# Interface mutations in a minibinder against a putative Fis-like DNA-binding protein

The target was a putative Fis-like DNA-binding protein from Gammaproteobacteria.

Target sequence: MTNPSKDTETNNMTRRNATPLATHVRTAVMDYFEHLSDHENDELYTIVIREVEKPMLEVTLEQAGYNQSKAAKILGISRSTLRKKIAQYRIS

Starting binder sequence: SNNEEGDEGEFFRIFERFLNGPLIPKVAKRLLESGLERAKDKDPEGYEMLQSLLKALEENPEETPELFVTIAIALVRIRLKEQKKAEEEQQ

Computed backbone of the complex, before any changes:
């Protein structure tokens, strides 16, 4: 177990963050995958993220009338981040 | 190390805002319908689970945030079952 190379990066997100449901989702996924290798876990988790995030973006854009500034506010992310995700998921 | 924050951190920030927003029932329904389509011929147990979640969502939309955790777990479970089934067919 290494040095805690996990990473000082977004530490407030990886600690005991106060967001109960998001924490429950992460914990439940990690607990469910304890029976798989770490590599299988990472791949499946990424797939789930993409499966959940894409429709979240699509529904939000639809509700915002495809106004990206409005959609970004609804999502709580920057417009730049939203454009990046739209390109990533190939949302027209 | 930066990669984890890039994807997971952004997802959970979006997820948190959605849990308290008016759009979460629409997103949950779209996810459930997509999951039902995927489980239909591959995971009968997952199919029934997703149907029950859809019914619970329709009966109590205000409980959607708590249902969303279960929906996410169900999607992961279905993906795992698809992988396990593919491995068994290679025998």
């Amino acid at each position: 177990m290494t040095n805690p190379s996990k990473d000082t990066e977004t530490n407030n997100m990886t600690r005991r963050n106060a967001t109960p449901l998001a924490t429950h989702v992460r914990t439940a996924v990690m607990d469910y995958f304890e029976h798989l290798s770490d590599h299988e876990n990472d791949e499946l988790y990424t797939i789930v993220i993409r499966e959940v995030e894409k429709p979240m973006l699509e529904v939000t854009l639809e509700q915002a009338g495809y106004n990206q500034s409005k959609a970004a506010k609804i999502l709580g992310i920057s417009r730049s981040t939203l454009r990046k995700k739209i390109a990533q998921y190939r949302i027209s | 190390s930066n990669n984890e924050e890039g994807d997971e951190g952004e997802f959970f920030r979006i997820f948190e805002r959605f849990l308290n927003g008016p759009l979460i029932p629409k997103v949950a329904k779209r996810l459930l319908e997509s999951g039902l389509e995927r489980a239909k011929d591959k995971d009968p147990e997952g199919y029934e689970m997703l149907q029950s979640l859809l019914k619970a969502l329709e009966e109590n939309p205000e409980e959607t945030p708590e249902l969303f955790v279960t929906i996410a777990i169900a999607l992961v479970r279905i993906r795992l079952k698809e992988q396990k089934k593919a491995e068994e067919e290679q025998q």

All structures and binding outcomes described here were computational predictions rather than measurements.

## 1. F11V and L19V

With F11V and L19V in helix 1 of the binder, the modelled interaction was about as strong as that of the starting design, which remained the baseline. F11 had spanned target I49, V52 and E53, whereas the shorter valine retained only I49. V19 met target L21, as leucine had. Both sites appeared to tolerate a smaller hydrophobic side chain.

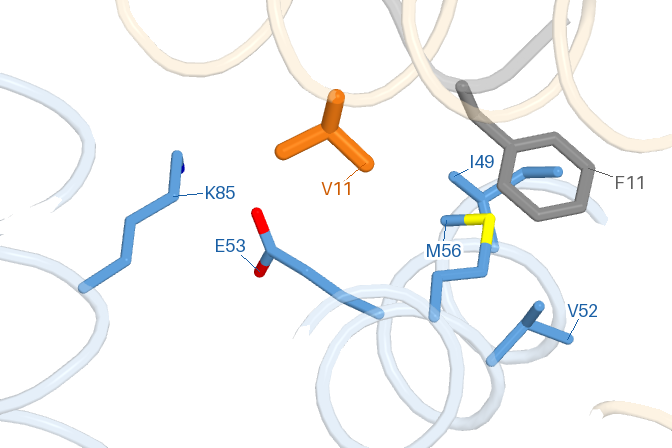
Binder mutation F11V near target I49, V52 and E53, with the old side chain gray, the new one orange and target residues blue. In every panel, a dashed line is a polar contact in that particular model; the discussion ignores those that don't recur across predictions.

## 2. S1D and R17K

The mutant carrying S1D and R17K was a comparable predicted binder and was not retained. Neither residue at binder position 1 made steady contact with the target. In helix 1, R17 had rested against target L75 and G76, which lysine only grazed. Preserving a long, positively charged side chain may have made the looser fit tolerable.

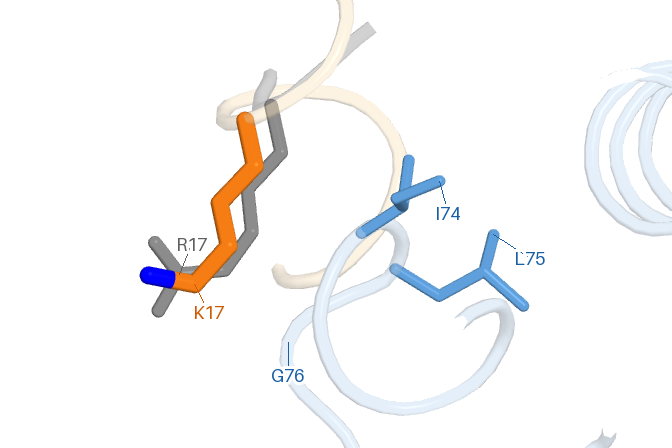
Binder mutation R17K beside target I74, L75 and G76.

## 3. F15I and V27A

Combining F15I in helix 1 with V27A in helix 2 made little difference to predicted binding, so the baseline stood. I15 still touched target V52 and A27 still touched target V59, but both positions lost target M56. Binder F18 also parted from target L75. The contacts did not explain why these losses carried no clear cost.

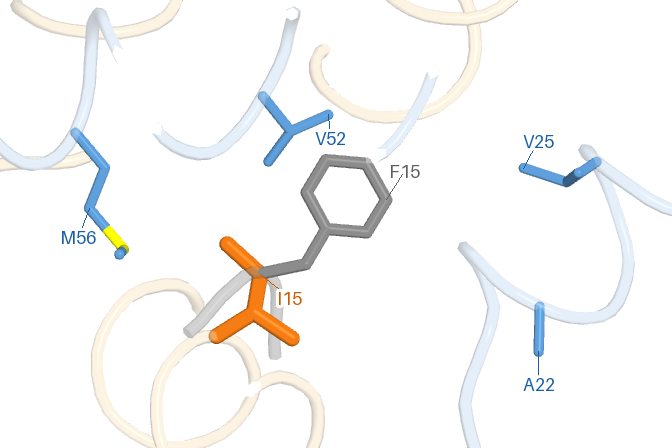
Binder mutation F15I among target A22, V25, V52 and M56.

## 4. L31M and S34Q

The helix 2 mutations L31M and S34Q gave a better predicted binder, which became the baseline. S34 had made no steady target contact, but the longer glutamine formed a hydrogen bond with target E58. M31 kept leucine's contact with target P55 while losing V52, and binder L75 came against target E51. An amide donating to a carboxylate was a plausible source of the gain, although neither mutation was tested alone.

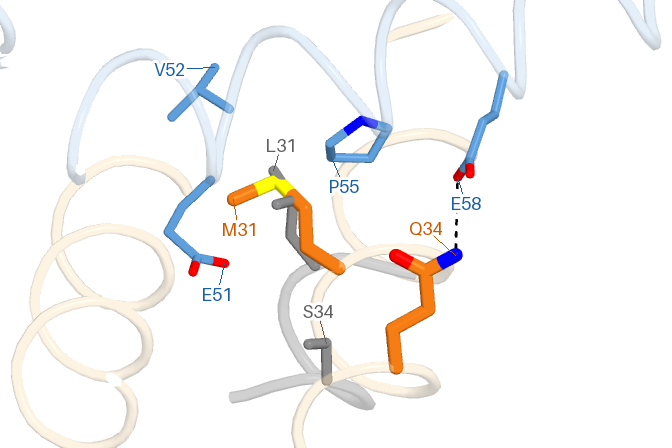
Binder mutations L31M and S34Q with target E51, V52, P55 and E58.

## 5. L75I and R79K

After L75I and R79K in binder helix 4, the modelled interaction was essentially unchanged, and neither was kept. Isoleucine lay against target E51 as leucine had. Lysine preserved arginine's salt bridge to the same glutamate but lost its contact with target I47, suggesting that either positive side chain could serve here.

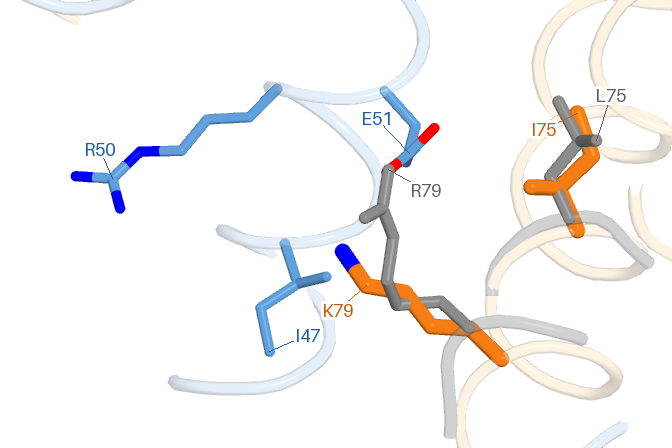
Binder mutations L75I and R79K near target I47, R50 and E51.

## 6. F12M and I14H

F12M and I14H, both in helix 1, left predicted binding level with the baseline and were set aside. The F12 ring had leaned on target R26 and Y45, which methionine merely brushed. Histidine retained the contact of I14 with target I77 but not with M56. Those particular contacts appeared to be dispensable in this background.

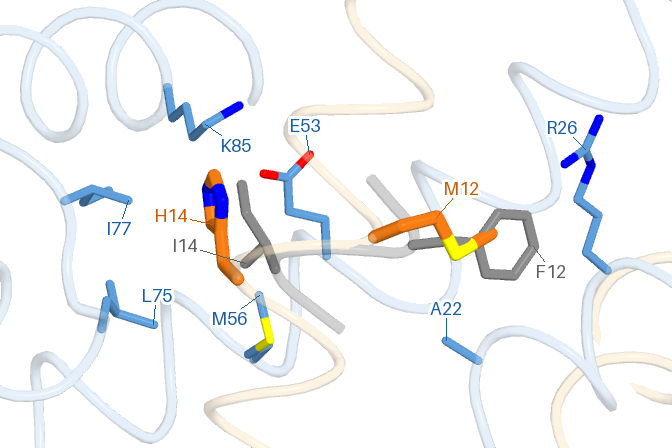
Binder mutations F12M and I14H with target A22, R26, M56 and I77.

## 7. V69T and L75F

With V69T and L75F in binder helix 4, the modelled interaction became weaker, and the baseline was kept. Position 69 still met target V25 and position 75 still met target E51, but binder V76 lost target V48. The threonine hydroxyl may have suited its nonpolar neighbour poorly, or the bulkier phenylalanine may have disturbed nearby packing.

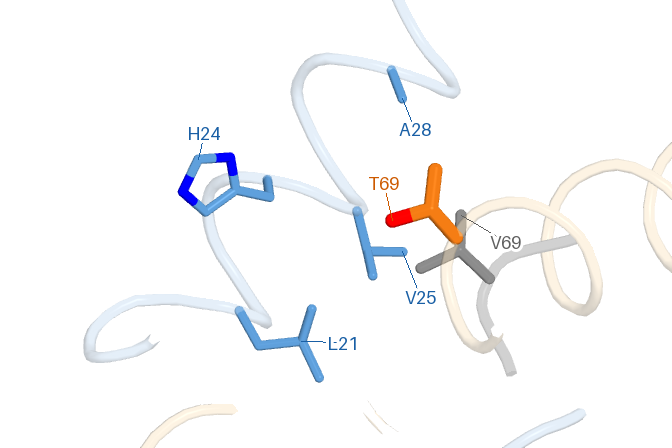
Binder mutation V69T among target L21, H24, V25 and A28.

## 8. M31R and Q34Y

Introducing M31R and Q34Y into helix 2 produced a poorer predicted binder, which was discarded. Arginine kept methionine's contact with target P55 and added a salt bridge to target E51. Tyrosine, however, lost the hydrogen bond to target E58 and found no steady partner, while contacts elsewhere were rearranged. The new charge pair apparently could not offset the accompanying losses.

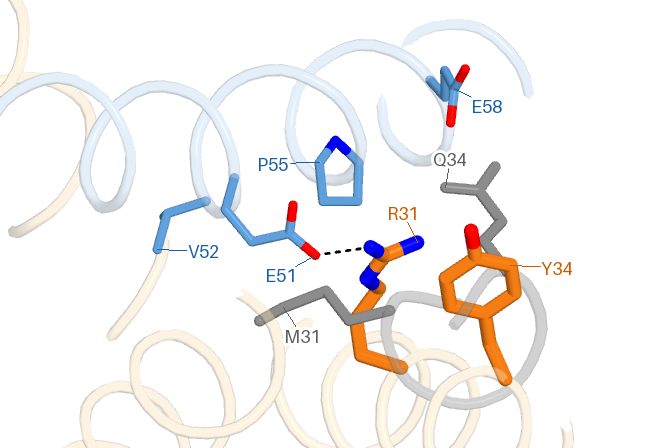
Binder mutations M31R and Q34Y facing target E51, V52, P55 and E58.

## 9. L23K and P65T

L23K in helix 2 and P65T in helix 4 weakened the modelled interaction and were not carried forward. L23 had lain against target V59 and Q63. Lysine kept only Q63, and binder K26 lost its hydrogen bond to that residue. Threonine preserved proline's contact with target L21. Placing a charge beside a hydrophobic patch was a likely cost, although removing proline could also have affected the backbone.

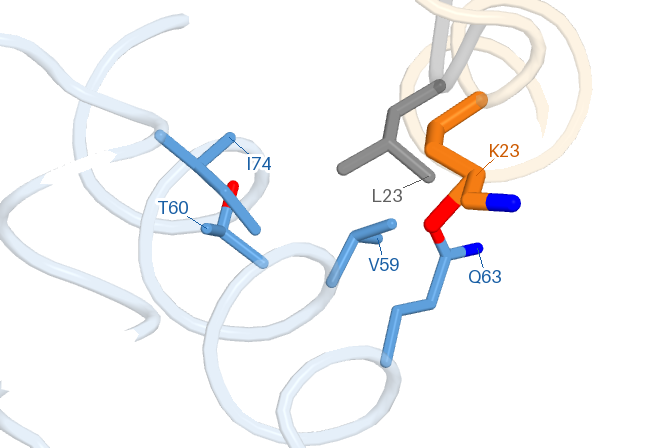
Binder mutation L23K near target V59, T60, Q63 and I74.

## 10. F15L and F18V

The modelled interaction grew stronger with F15L and F18V in helix 1, and both entered the baseline. F15 had touched target V25, V52 and M56, whereas leucine met A22 and M56. V18 kept target M56 but gave up L75. Elsewhere, binder I14, R17 and F68 gained contacts with target E53, L75 and V25, respectively. Removing the bulky rings may have allowed the surrounding side chains to settle closer to the target.

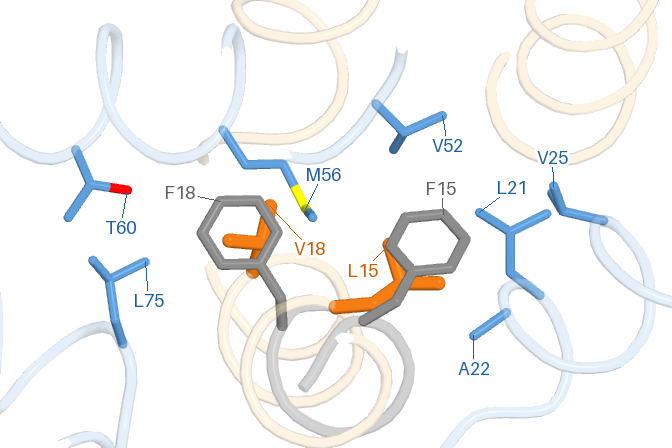
Binder mutations F15L and F18V with target A22, V25, V52, M56 and L75.

## 11. V18F and Q34S

The reversions V18F and Q34S made a poorer predicted binder, so V18 and Q34 stayed. Phenylalanine regained target L75, but binder I14 lost target E53 and K85, and binder L15 lost target M56. Serine did not maintain the hydrogen bond to target E58. The result was consistent with a benefit from the smaller residue at 18, the longer one at 34, or both.

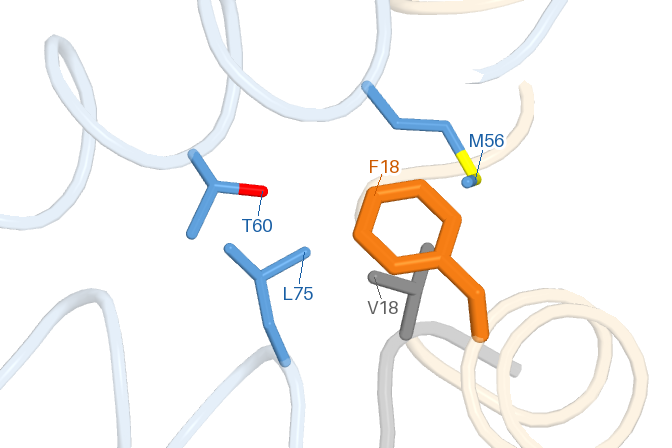
Binder mutation V18F beside target M56, T60 and L75.

## 12. F11V and R17W

Pairing F11V with R17W in helix 1 yielded a similar predicted binder, and the baseline did not change. The binder shifted on the target, with V11 meeting target Y45, V48 and I49 where F11 had met I49, V52, E53 and M56. Tryptophan lost arginine's hydrogen bond to the target K73 backbone and lay against M56, I74 and L75. This nonpolar contact, along with a new hydrogen bond from binder D7 to target T46, may have compensated.

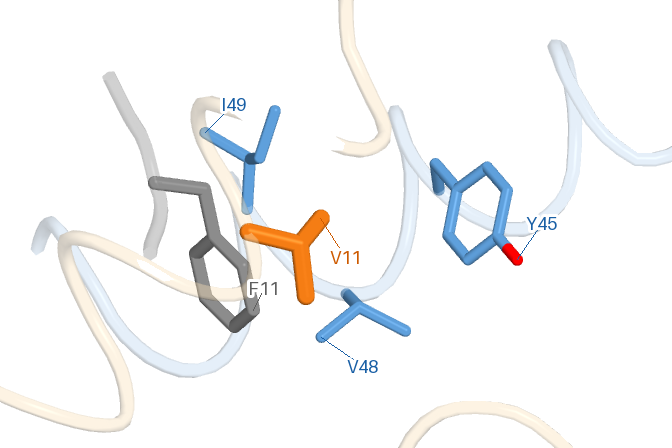
Binder mutation F11V near target Y45, V48 and I49, with the old binder superimposed on the new pose.

## 13. V27M and A72I

V27M in helix 2 and A72I in helix 4 strengthened the modelled interaction, and this mutant became the baseline. A72 had scarcely reached target V52, whereas isoleucine engaged both V25 and V52. M27 kept valine's contacts with target M56 and V59 but not P55. Target V52 also regained binder M31 while losing binder F68. The larger hydrophobic side chains probably filled space against the target helices, though their separate contributions were unresolved.

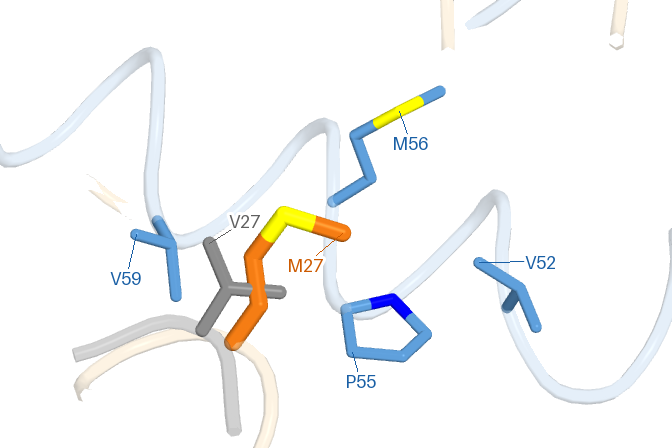
Binder mutation V27M among target V52, P55, M56 and V59.

## 14. F12I and R17E

The mutant with F12I and R17E in helix 1 was a far poorer predicted binder and was rejected. R17 had donated hydrogen bonds to the backbone of target K73 and I74, near the end of a helix. Glutamate, which cannot donate to carbonyl oxygens when charged, only skimmed this region. I12 kept target R26 but lost Y45. Since tryptophan at 17 had been tolerated without such bonds, the negative charge may have mattered more than their loss.

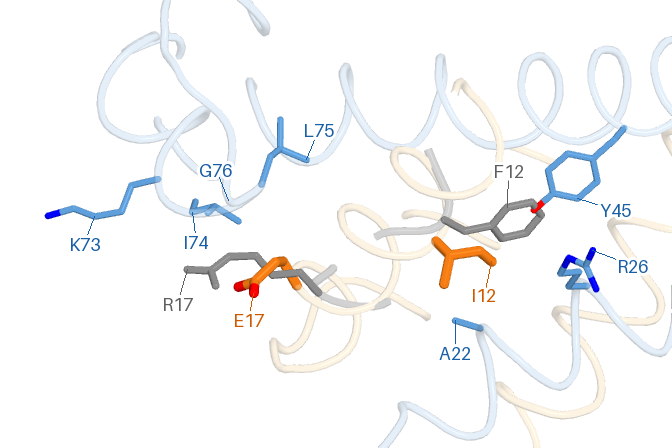
Binder mutations F12I and R17E with target R26, Y45, K73, I74 and L75.

## 15. Q34E and R38F

Predicted binding held steady with Q34E and R38F in helix 2, and neither was adopted. E34 replaced the hydrogen bond to target E58 with a nearby like charge, and F38 lost arginine's salt bridge to target E51. Binder R79 gained some packing against that glutamate, but the contacts did not account for this tolerance. Neither lost interaction appeared essential.

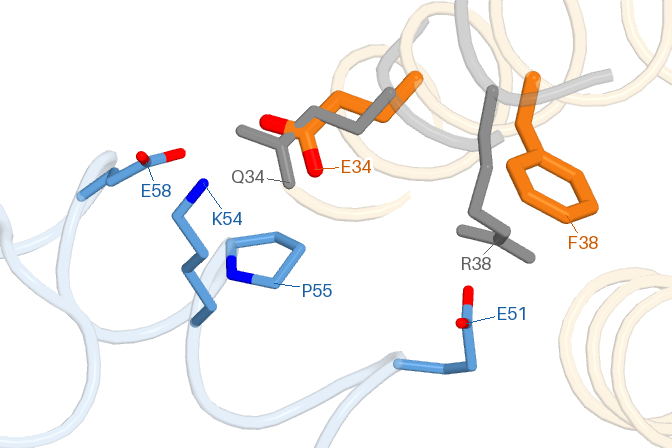
Binder mutations Q34E and R38F near target E51, K54, P55 and E58.

## 16. I24D and Q34N

When I24D and Q34N were placed in helix 2, the modelled interaction became much weaker, leaving the baseline in place. Asparagine preserved the hydrogen bond to target E58. I24 had lightly touched target L21, whereas aspartate lightly touched Q63. Binder F11 moved from target V52 and E53 to Y45 and V48. A carboxylate replacing a hydrophobic residue may have upset the binder's own packing, although I24D was not tested alone.

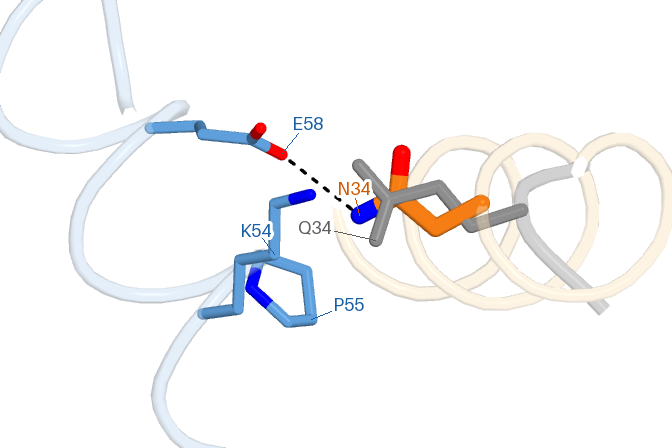
Binder mutation Q34N beside target K54, P55 and E58.

## 17. E16D and R17P

E16D and R17P in helix 1 resulted in a much poorer predicted binder and were dropped. Position 16 exchanged its contact with target A22 for a hydrogen bond to T19. Proline lost arginine's hydrogen bonds to the target backbone and made only glancing contact with I74 and L75. Lacking a backbone amide hydrogen, it may also have distorted helix 1, consistent with the altered contacts of binder F11 and F12.

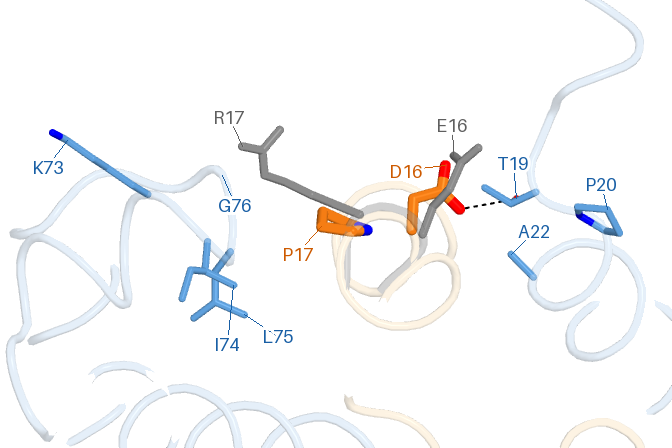
Binder mutations E16D and R17P with target T19, A22, K73, I74 and L75.

## The resulting design and the target's preferences

The best design was mutant 13, a far better predicted binder than the start, with a confidently modelled interface. It carried F15L, F18V, V27M, L31M, S34Q and A72I.

Final binder sequence: SNNEEGDEGEFFRILERVLNGPLIPKMAKRMLEQGLERAKDKDPEGYEMLQSLLKALEENPEETPELFVTIIIALVRIRLKEQKKAEEEQQ

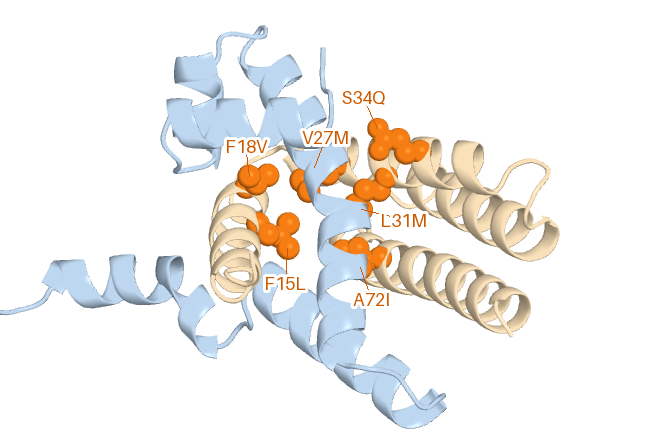
The final complex, with the target pale blue, the binder pale orange and side chains that differ from the start shown as orange spheres.

The predictions favored a hydrophobic binder face covering target V25, V52, P55, M56 and V59. The preferred pairs were leucine and valine in place of aromatic rings at binder positions 15 and 18, methionine at 27 with isoleucine at 72, and methionine at 31 with glutamine at 34. Nonpolar residues at 11, 23, 69, 73, 76 and 80 extended this face. Because mutations came in pairs, the evidence supported combinations more firmly than single residues.

Around that face, the favored design placed binder R17 against the backbone of target K73 and I74, and binder R30, Q34, R38 and R79 along the acidic stretch formed by target E51, E58 and E62. Several of these polar contacts were replaceable without a clear predicted cost. The predictions most strongly disfavored mutants containing glutamate or proline at binder position 17, or aspartate at 24. They also argued against combinations that put charged or polar side chains at the hydrophobic positions 23, 31 and 69, even where a new salt bridge formed.